Engineer: A methionine beside a hydrophobic stretch of helix marks this site on Alba, an archaeal DNA/RNA-binding protein. The binder is a nanobody, numbered sequentially rather than by an antibody scheme.

The target sequence is: MSEESHVLIGKKPVMKYVSACMASFNAGSKRVVLKARGKAISRAVDAAELLRRVFMKDVEVEKIEIGTEEVERQNGIKLNISTMEISLIKK

The starting nanobody is: EVQLVESGGGLVQPGGSLTLSCAASGFTFSEYHMAWYRQAPGKKRELVAFIDKDGDPAYMDSVKGRFTISRDNAKNSVYLQMNSLRAEDTAVYYCAAFKISELGFSWGQGTLVTVSS

Predicted starting complex, target first:
């Protein structure tokens, strides 16, 4: 039984990510980590807030980690992109 | 000011169907998530169905497969199609609007659904 699950936040409607978090917690995970880059960071925060305020009020934000990753585009240009990980726990 | 007006409630027999409507005004409807909640006598108000601003829905387990939430941004309206109704679905149903930047839900006045013989 996994204690921790990860949800990679992309461009889908926010409820897809909220549903994935709920499924993980309902399957017994004690921690779900939302991982996001760049523009997806705002959607990750929205998903966490919708989850804890509307769907699962016993879920809390454990920690938030920010960072930067270097990525390489097809044309060889290297770019820095902001990252965020939001760790959610169920009591 | 935000206004939400529910309609479509009434008395229906077990196994029957009913469509609830909620007309919204006073805000940019397409930016809000919408929901239906219900409150049975002596119980807490509970989420029934939720639809995000992009139109993706979620349901409580007891109504999955029986209820369908939808929204029409052109008409500033959200709907709840309720099929295969049961006595335990009897409650006052509330339309709610939610935007993350706000502190809480905006609520309608409620519409009564009674499921009885």
């Amino acid at each position: 039984m996994s204690e921790e699950s990860h949800v990679l936040i992309g461009k889908k409607p926010v409820m897809k990510y909220v549903s994935a978090c709920m499924a993980s917690f309902n399957a017994g995970s004690k921690r779900v980590v939302l991982k996001a880059r760049g523009k997806a960071i705002s959607r990750a925060v929205d998903a966490a807030e919708l989850l804890r305020r509307v769907f699962m009020k016993d879920v809390e934000v454990e920690k938030i980690e920010i960072g930067t990753e270097e990525v390489e585009r097809q044309n060889g240009i290297k770019l820095n992109i902001s990252t965020m990980e939001i760790s959610l726990i169920k009591k | 000011e935000v206004q939400l007006v529910e309609s479509g409630g009434g008395l229906v027999q077990p196994g029957g169907s009913l469509t609830l409507s909620c007309a919204a005004s006073g805000f940019t409807f397409s930016e809000y998530h919408m929901a239906w909640y219900r409150q049975a006598p002596g119980k807490k108000r509970e989420l029934v169905a939720f639809i995000d601003k992009d139109g993706d829905p979620a349901y409580m387990d007891s109504v999955k497969g029986r209820f369908t939430i939808s929204r029409d941004n052109a008409k500033n309206s959200v709907y709840l199609q309720m099929n295969s109704l049961r006595a335990e679905d009897t409650a006052v149903y509330y339309c709610a609007a939610f935007k993350i930047s706000e502190l809480g839900f905006s609520w309608g006045q409620g519409t009564l659904v009674t499921v009885s013989s």

Analyst: Every structure and binding effect here is a model prediction, not an experimental finding. Each round mutates the nanobody and compares it with the parent sequence, the best design so far.

Engineer: What is the predicted impact of threonine in place of His33?

Analyst: Predicted binding strength decreases sharply. His33, in CDR1, rests against target Leu50, and the variant has no reliable placement. Threonine may be too short to fill that space.

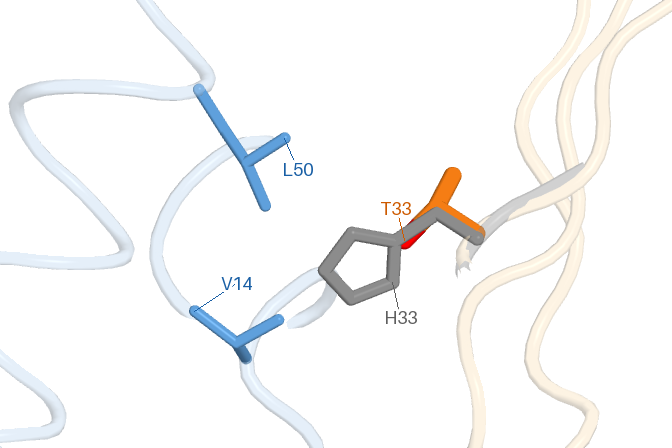
Threonine (orange) in place of His33 (gray), overlaid on the parent's pose, with target Val14 and Leu50 in blue. Only one of the repeated predictions is pictured each time, with dashes for its possible hydrogen bonds; the discussion ignores those that don't recur across predictions.

Engineer: By your estimate, does tryptophan in place of Phe50 strengthen, weaken or preserve binding?

Analyst: Weakens it greatly, by this estimate. Phe50, in CDR2, nestles among target Met15, Leu50, Val54 and Phe55. No convincing complex emerges with tryptophan, whose double ring is probably too large for this hydrophobic patch.

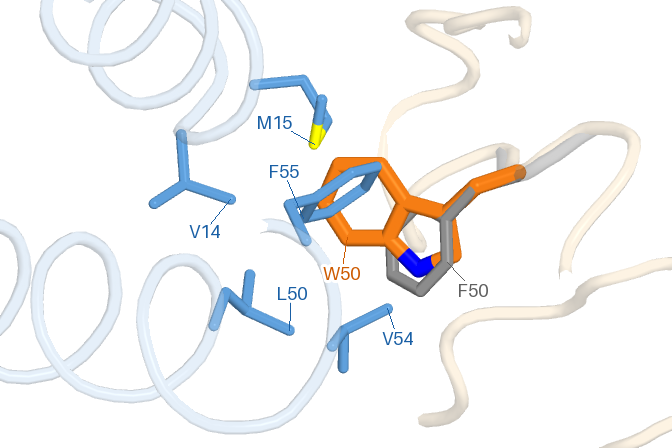
Tryptophan in place of Phe50, overlaid on the parent's pose, with target Met15, Leu50, Val54 and Phe55.

Engineer: Does the variant with glutamate in place of Asp52 lose predicted affinity?

Analyst: Yes, much predicted affinity is lost. Asp52, in CDR2, touches target Val14 and Met15 and hydrogen-bonds to the Met15 backbone. The variant's pose is uncertain, but glutamate keeps the charge, so its extra length is the likely problem.

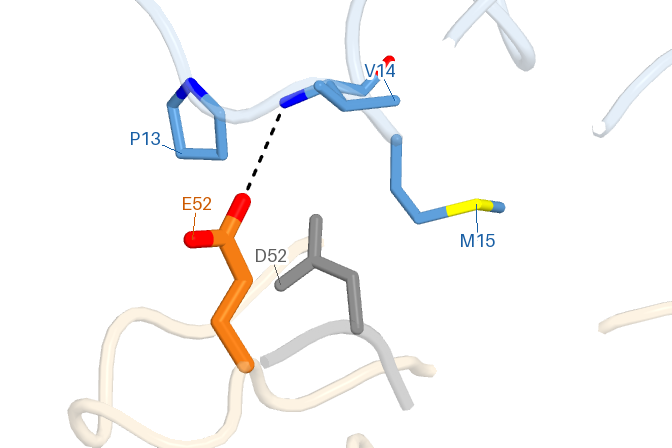
Glutamate in place of Asp52, with target Pro13, Val14 and Met15.

Engineer: Is glycine in place of Phe50 expected to give Alba a stronger partner than the parent sequence?

Analyst: No, a weaker one is expected, with no dependable pose. Glycine removes the ring altogether, presumably leaving the patch around target Met15 and Phe55 uncovered.

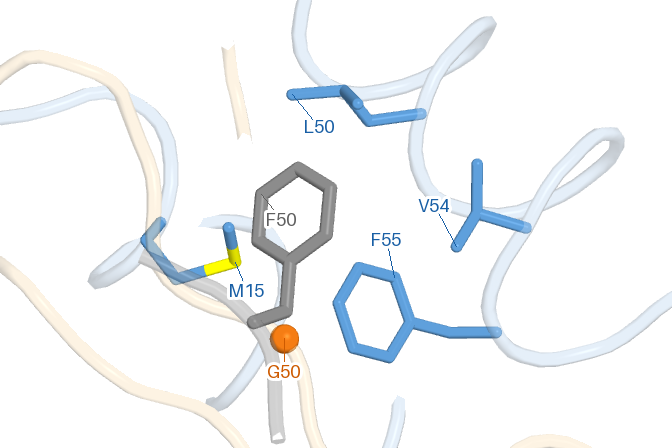
Glycine in place of Phe50, with target Met15, Leu50, Val54 and Phe55.

Engineer: How does tyrosine in place of Asp52 affect computed binding strength?

Analyst: Computed binding strength decreases, and the nanobody cannot be placed with confidence. A bulky ring probably fits poorly where the short aspartate approaches the backbone of target Met15.

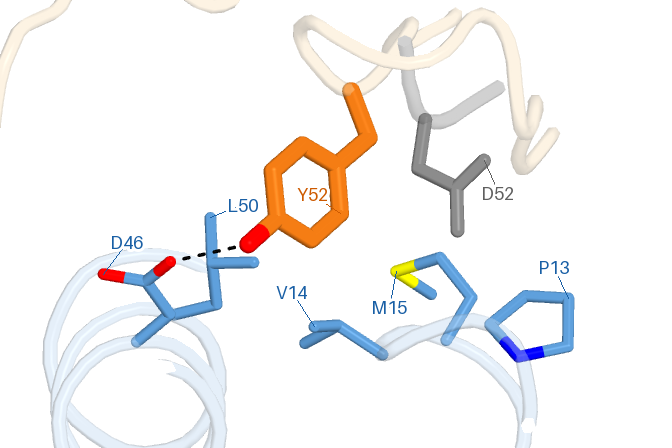
Tyrosine in place of Asp52, with target Pro13, Val14, Met15, Asp46 and Leu50.

Engineer: What is your estimate for proline in place of Ile100?

Analyst: It preserves binding, by this estimate. Ile100, in CDR3, meets target Asp46 and Leu50, while proline reaches only Asp46. Binder Phe98 also leaves target Arg53, and binder Leu47 picks up target Val54. These shifts may offset each other, and the parent sequence stays.

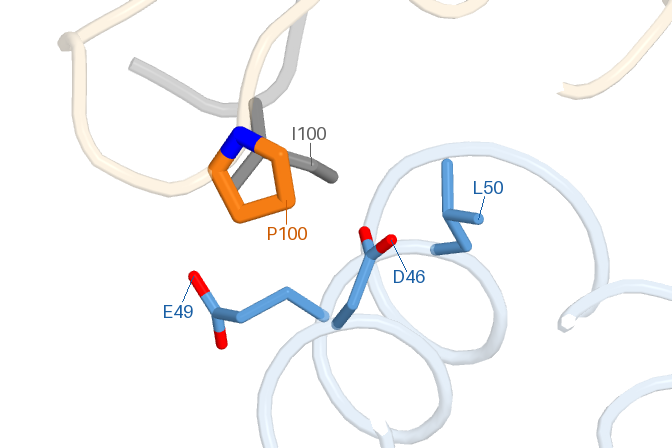
Proline in place of Ile100, with target Asp46, Glu49 and Leu50.

Engineer: Does serine in place of Asp56 cost modelled affinity?

Analyst: No, modelled affinity is about the same. Asp56, in CDR2, lies against target Pro13, Met15 and Lys16, forming a salt bridge with the lysine. Serine retains only Pro13, suggesting that the bridge adds little. The mutation is not kept.

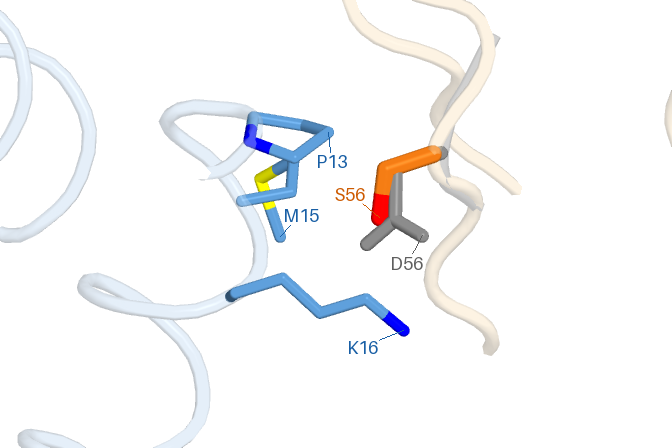
Serine in place of Asp56, with target Pro13, Met15 and Lys16.

Engineer: Do tyrosines in place of both Phe50 and Asp54 make a stronger predicted partner?

Analyst: No, a far weaker one is predicted, without a trustworthy pose. Binder Asp54 touches target Pro13 and forms a salt bridge with target Arg43. Tyrosine there removes the charge, while at position 50 it may push a hydroxyl into the hydrophobic patch. This round cannot separate the two effects.

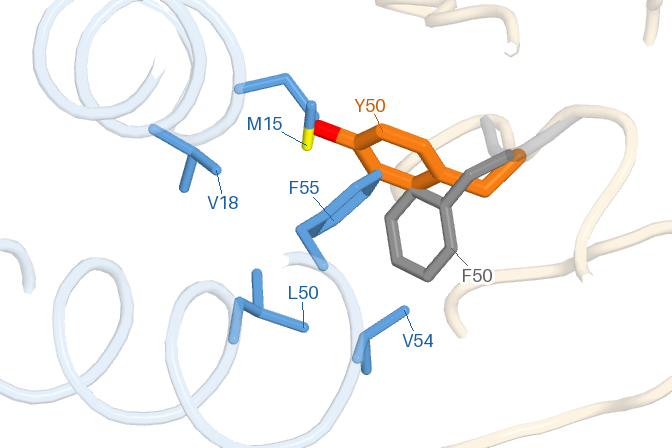
Tyrosine in place of Phe50, overlaid on the parent's pose, with target Met15, Val18, Leu50, Val54 and Phe55.

Engineer: Identify the predicted impact of aspartate in place of Gly104.

Analyst: Predicted binding strength is essentially unaffected. Gly104, in CDR3, only grazes target Arg53, and aspartate finds no lasting contact. Binder Asp52 loses target Val14 and its hydrogen bond to Met15, and binder Asp54 stops packing against target Pro13, apparently at little cost. Glycine stays.

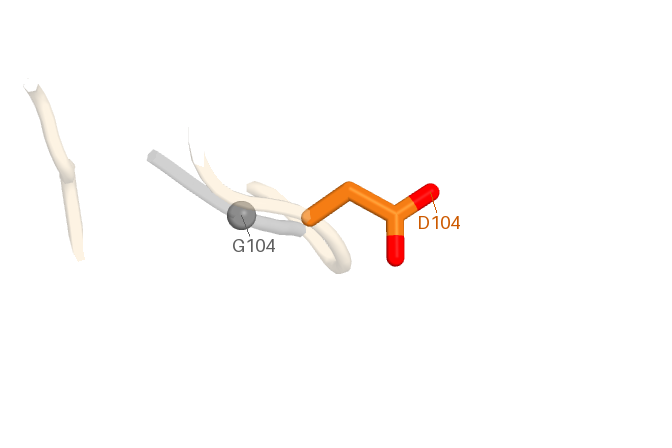
Aspartate in place of Gly104, with no target residue near enough to show.

Engineer: Would you expect histidine in place of Phe50 to strengthen, weaken or preserve binding?

Analyst: Weaken it greatly, by this estimate, and no clear binding mode emerges. Histidine is aromatic but smaller and more polar, probably a poor match for target Met15, Leu50, Val54 and Phe55.

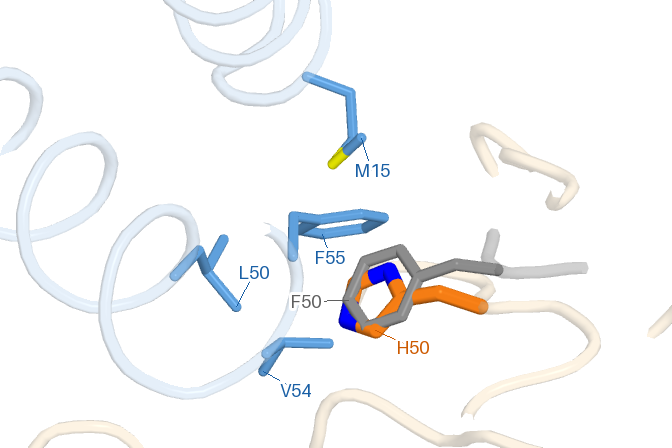
Histidine in place of Phe50, with target Met15, Leu50, Val54 and Phe55.

Engineer: Is computed affinity lost with phenylalanine in place of Asp52?

Analyst: Yes, computed affinity is lost, and the pose is unresolved. Like glutamate and tyrosine, phenylalanine is larger than aspartate, which suggests limited room beside target Val14 and Met15.

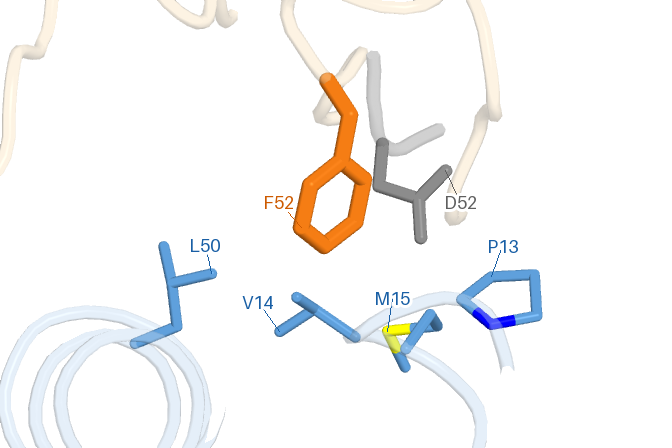
Phenylalanine in place of Asp52, with target Pro13, Val14, Met15 and Leu50.

Engineer: Does tyrosine in place of Ile100 give Alba a stronger modelled partner?

Analyst: No, a weaker one, as modelled, with no reliable placement. Isoleucine fits against target Asp46 and Leu50, and compact proline is tolerated, so the large aromatic ring may be hard to accommodate.

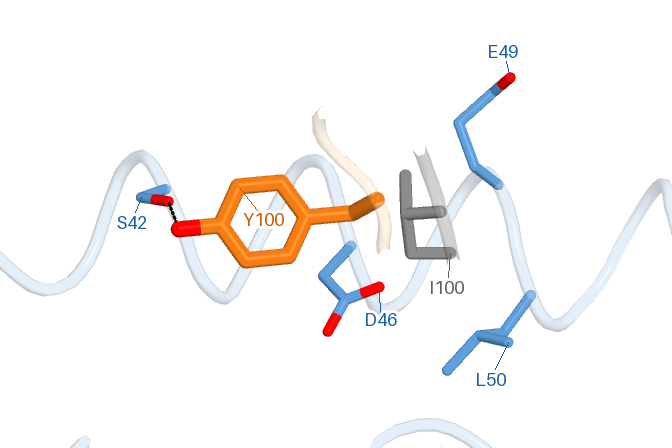
Tyrosine in place of Ile100, with target Ser42, Asp46, Glu49 and Leu50.

Engineer: What does arginine in place of Asp54 do to expected binding strength?

Analyst: Expected binding strength is roughly unchanged, so aspartate stays. Arginine gives up target Pro13 and the salt bridge to Arg43. Binder Asp52 again loses target Val14 and its hydrogen bond, and binder Asp56 stops packing against target Lys16, while binder Phe98 gains target Val54. Tolerance of a reversed charge suggests that the Arg43 bridge is dispensable.

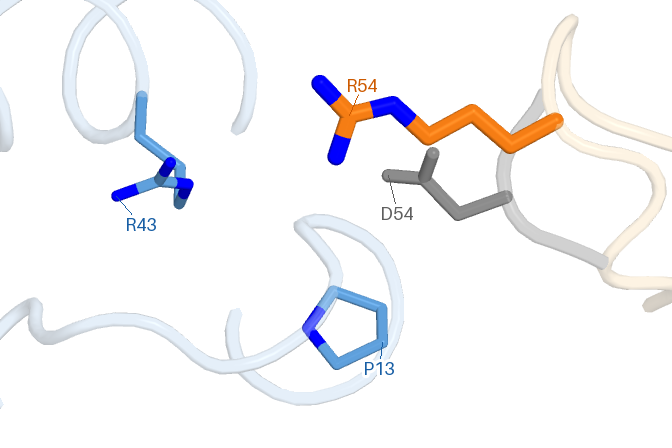
Arginine in place of Asp54, with target Pro13 and Arg43.

Engineer: What is your estimate for asparagine in place of Asp56 together with leucine in place of Ala58?

Analyst: They strengthen binding, by this estimate, and the variant becomes the parent sequence. Ala58, in CDR2, reaches only target Phe55, whereas leucine also covers Met15, Ser19 and Met22. Asparagine keeps target Pro13 and Met15 but releases Lys16.

Elsewhere, binder Met60 gains target Phe55 and binder Phe98 gains target Val54. Binder His33 leaves target Leu50, and binder Asp52 loses target Val14 and its hydrogen bond. Leucine's wider hydrophobic coverage is a plausible explanation, but neither mutation appears alone, so the credit belongs to the pair.

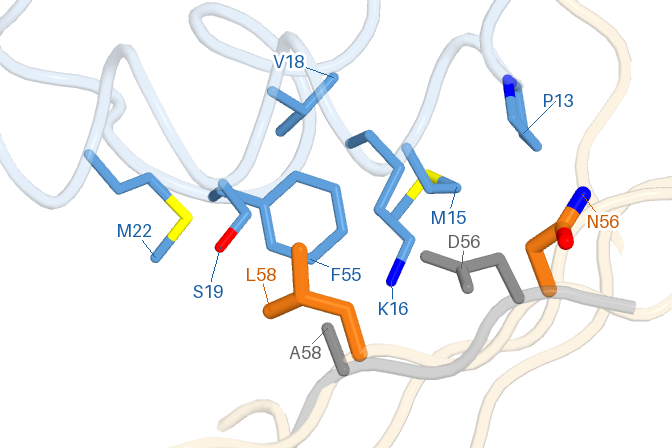
Asparagine in place of Asp56 and leucine in place of Ala58, with target Pro13, Met15, Lys16, Ser19, Met22 and Phe55.

Engineer: Does the variant with proline in place of Leu103 lose predicted affinity?

Analyst: No, it gains predicted affinity, and proline is carried forward. In this parent sequence Leu103 only brushes target Arg53, as does proline, and binder Ile100 loses target Asp46. The contacts do not explain the gain, though proline might stiffen CDR3 in a useful shape.

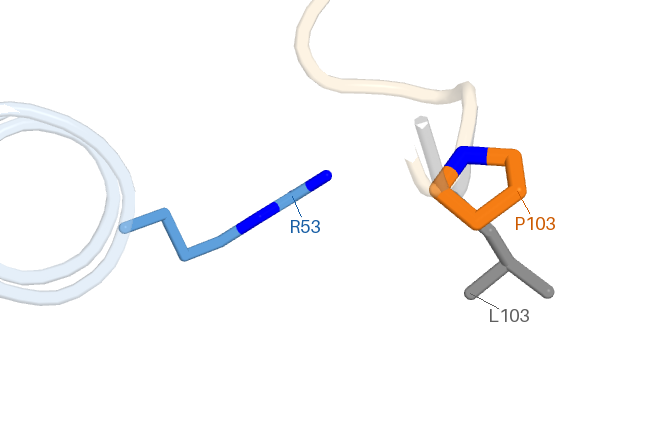
Proline in place of Leu103, with target Arg53.

Engineer: Is asparagine in place of Asp52 computed to make a stronger partner?

Analyst: No, a weaker one is computed, so aspartate remains. Both residues touch target Met15, but binder Asn56 loses target Pro13. Since asparagine is nearly the same size, the carboxylate's charge or hydrogen-bonding pattern probably matters too.

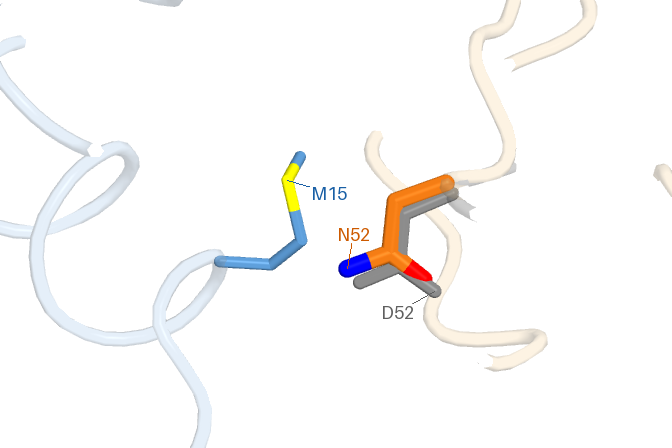
Asparagine in place of Asp52, with target Met15.

Engineer: What is the modelled impact of leucine in place of Ile100?

Analyst: Modelled binding strength increases, and leucine joins the parent sequence. Ile100 at this stage lies against target Glu49 and Leu50, with its backbone hydrogen-bonded to target Arg53. Leucine keeps all of that and recovers target Asp46. Branching farther from the backbone seems to suit this helical surface.

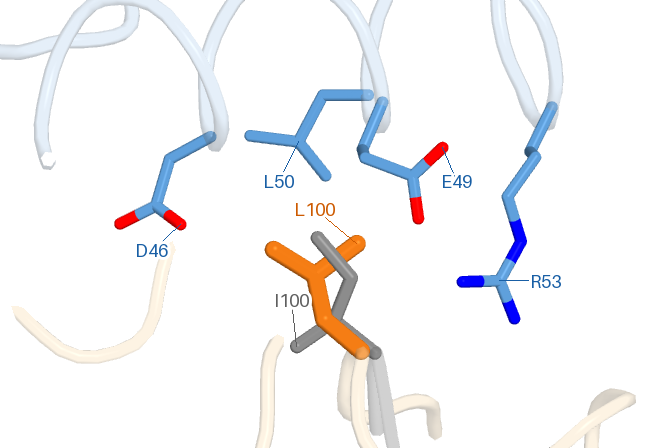
Leucine in place of Ile100, with target Asp46, Glu49, Leu50 and Arg53.

Engineer: By your estimate, do methionine in place of Asn56 and tyrosine in place of Leu58 strengthen, weaken or preserve binding?

Analyst: They weaken it greatly, by this estimate, and neither is kept. Methionine retains target Pro13 and Met15. Tyrosine holds target Met15, Met22 and Phe55 but misses Val18 and Ser19, both of which leucine now reaches. Binder His33 regains target Leu50. The ring may follow the helix less closely, although either mutation could be responsible.

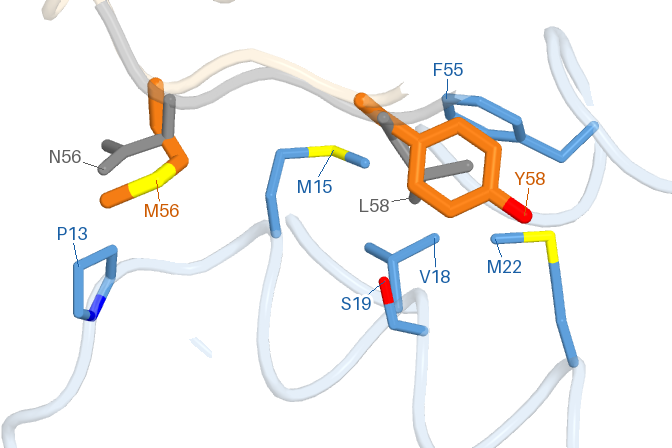
Methionine in place of Asn56 and tyrosine in place of Leu58, with target Pro13, Met15, Val18, Ser19, Met22 and Phe55.

Engineer: Which variant ranks highest overall?

Analyst: The one with asparagine in place of Asp56, leucine in place of Ala58, leucine in place of Ile100 and proline in place of Leu103. It ranks far above the start, and its interface is predicted with confidence.

Its sequence is: EVQLVESGGGLVQPGGSLTLSCAASGFTFSEYHMAWYRQAPGKKRELVAFIDKDGNPLYMDSVKGRFTISRDNAKNSVYLQMNSLRAEDTAVYYCAAFKLSEPGFSWGQGTLVTVSS

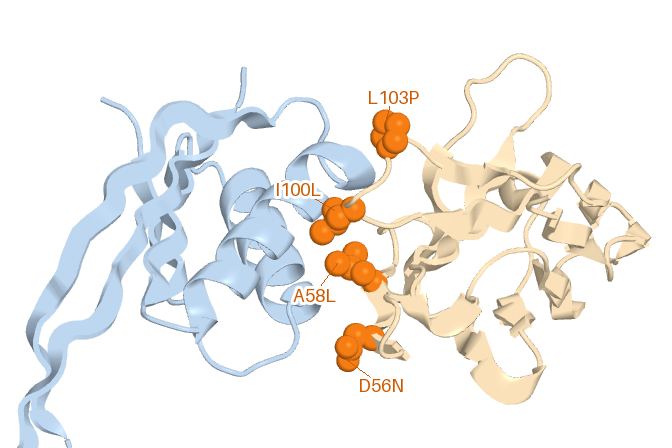
The whole final complex, with Alba pale blue, the nanobody pale orange and side chains that differ from the start as orange spheres.

Engineer: What does this target want from a binder?

Analyst: The predictions favor closely fitted hydrophobic side chains over its helices. Binder Phe50 and Leu58 share target Met15 and Phe55, with the leucine extending to Val18, Ser19 and Met22. Framework residues Leu47 and Met60 also meet target Phe55. In CDR3, Phe98 and Phe105 cover target Val54, Leu100 spans target Asp46, Glu49 and Leu50, and the backbones of Leu100 and Glu102 hydrogen-bond to target Arg53.

On the binder, the predictions favor phenylalanine at 50, aspartate at 52, asparagine at 56 paired with leucine at 58, leucine at 100 and proline at 103. Histidine is preferred to threonine at 33, although the final contacts do not show why. Salt bridges to target Lys16 and Arg43 appear optional. The predictions argue against resizing or adding polarity to binder Phe50, enlarging or neutralizing Asp52, putting tyrosine at 100, and combining methionine at 56 with tyrosine at 58.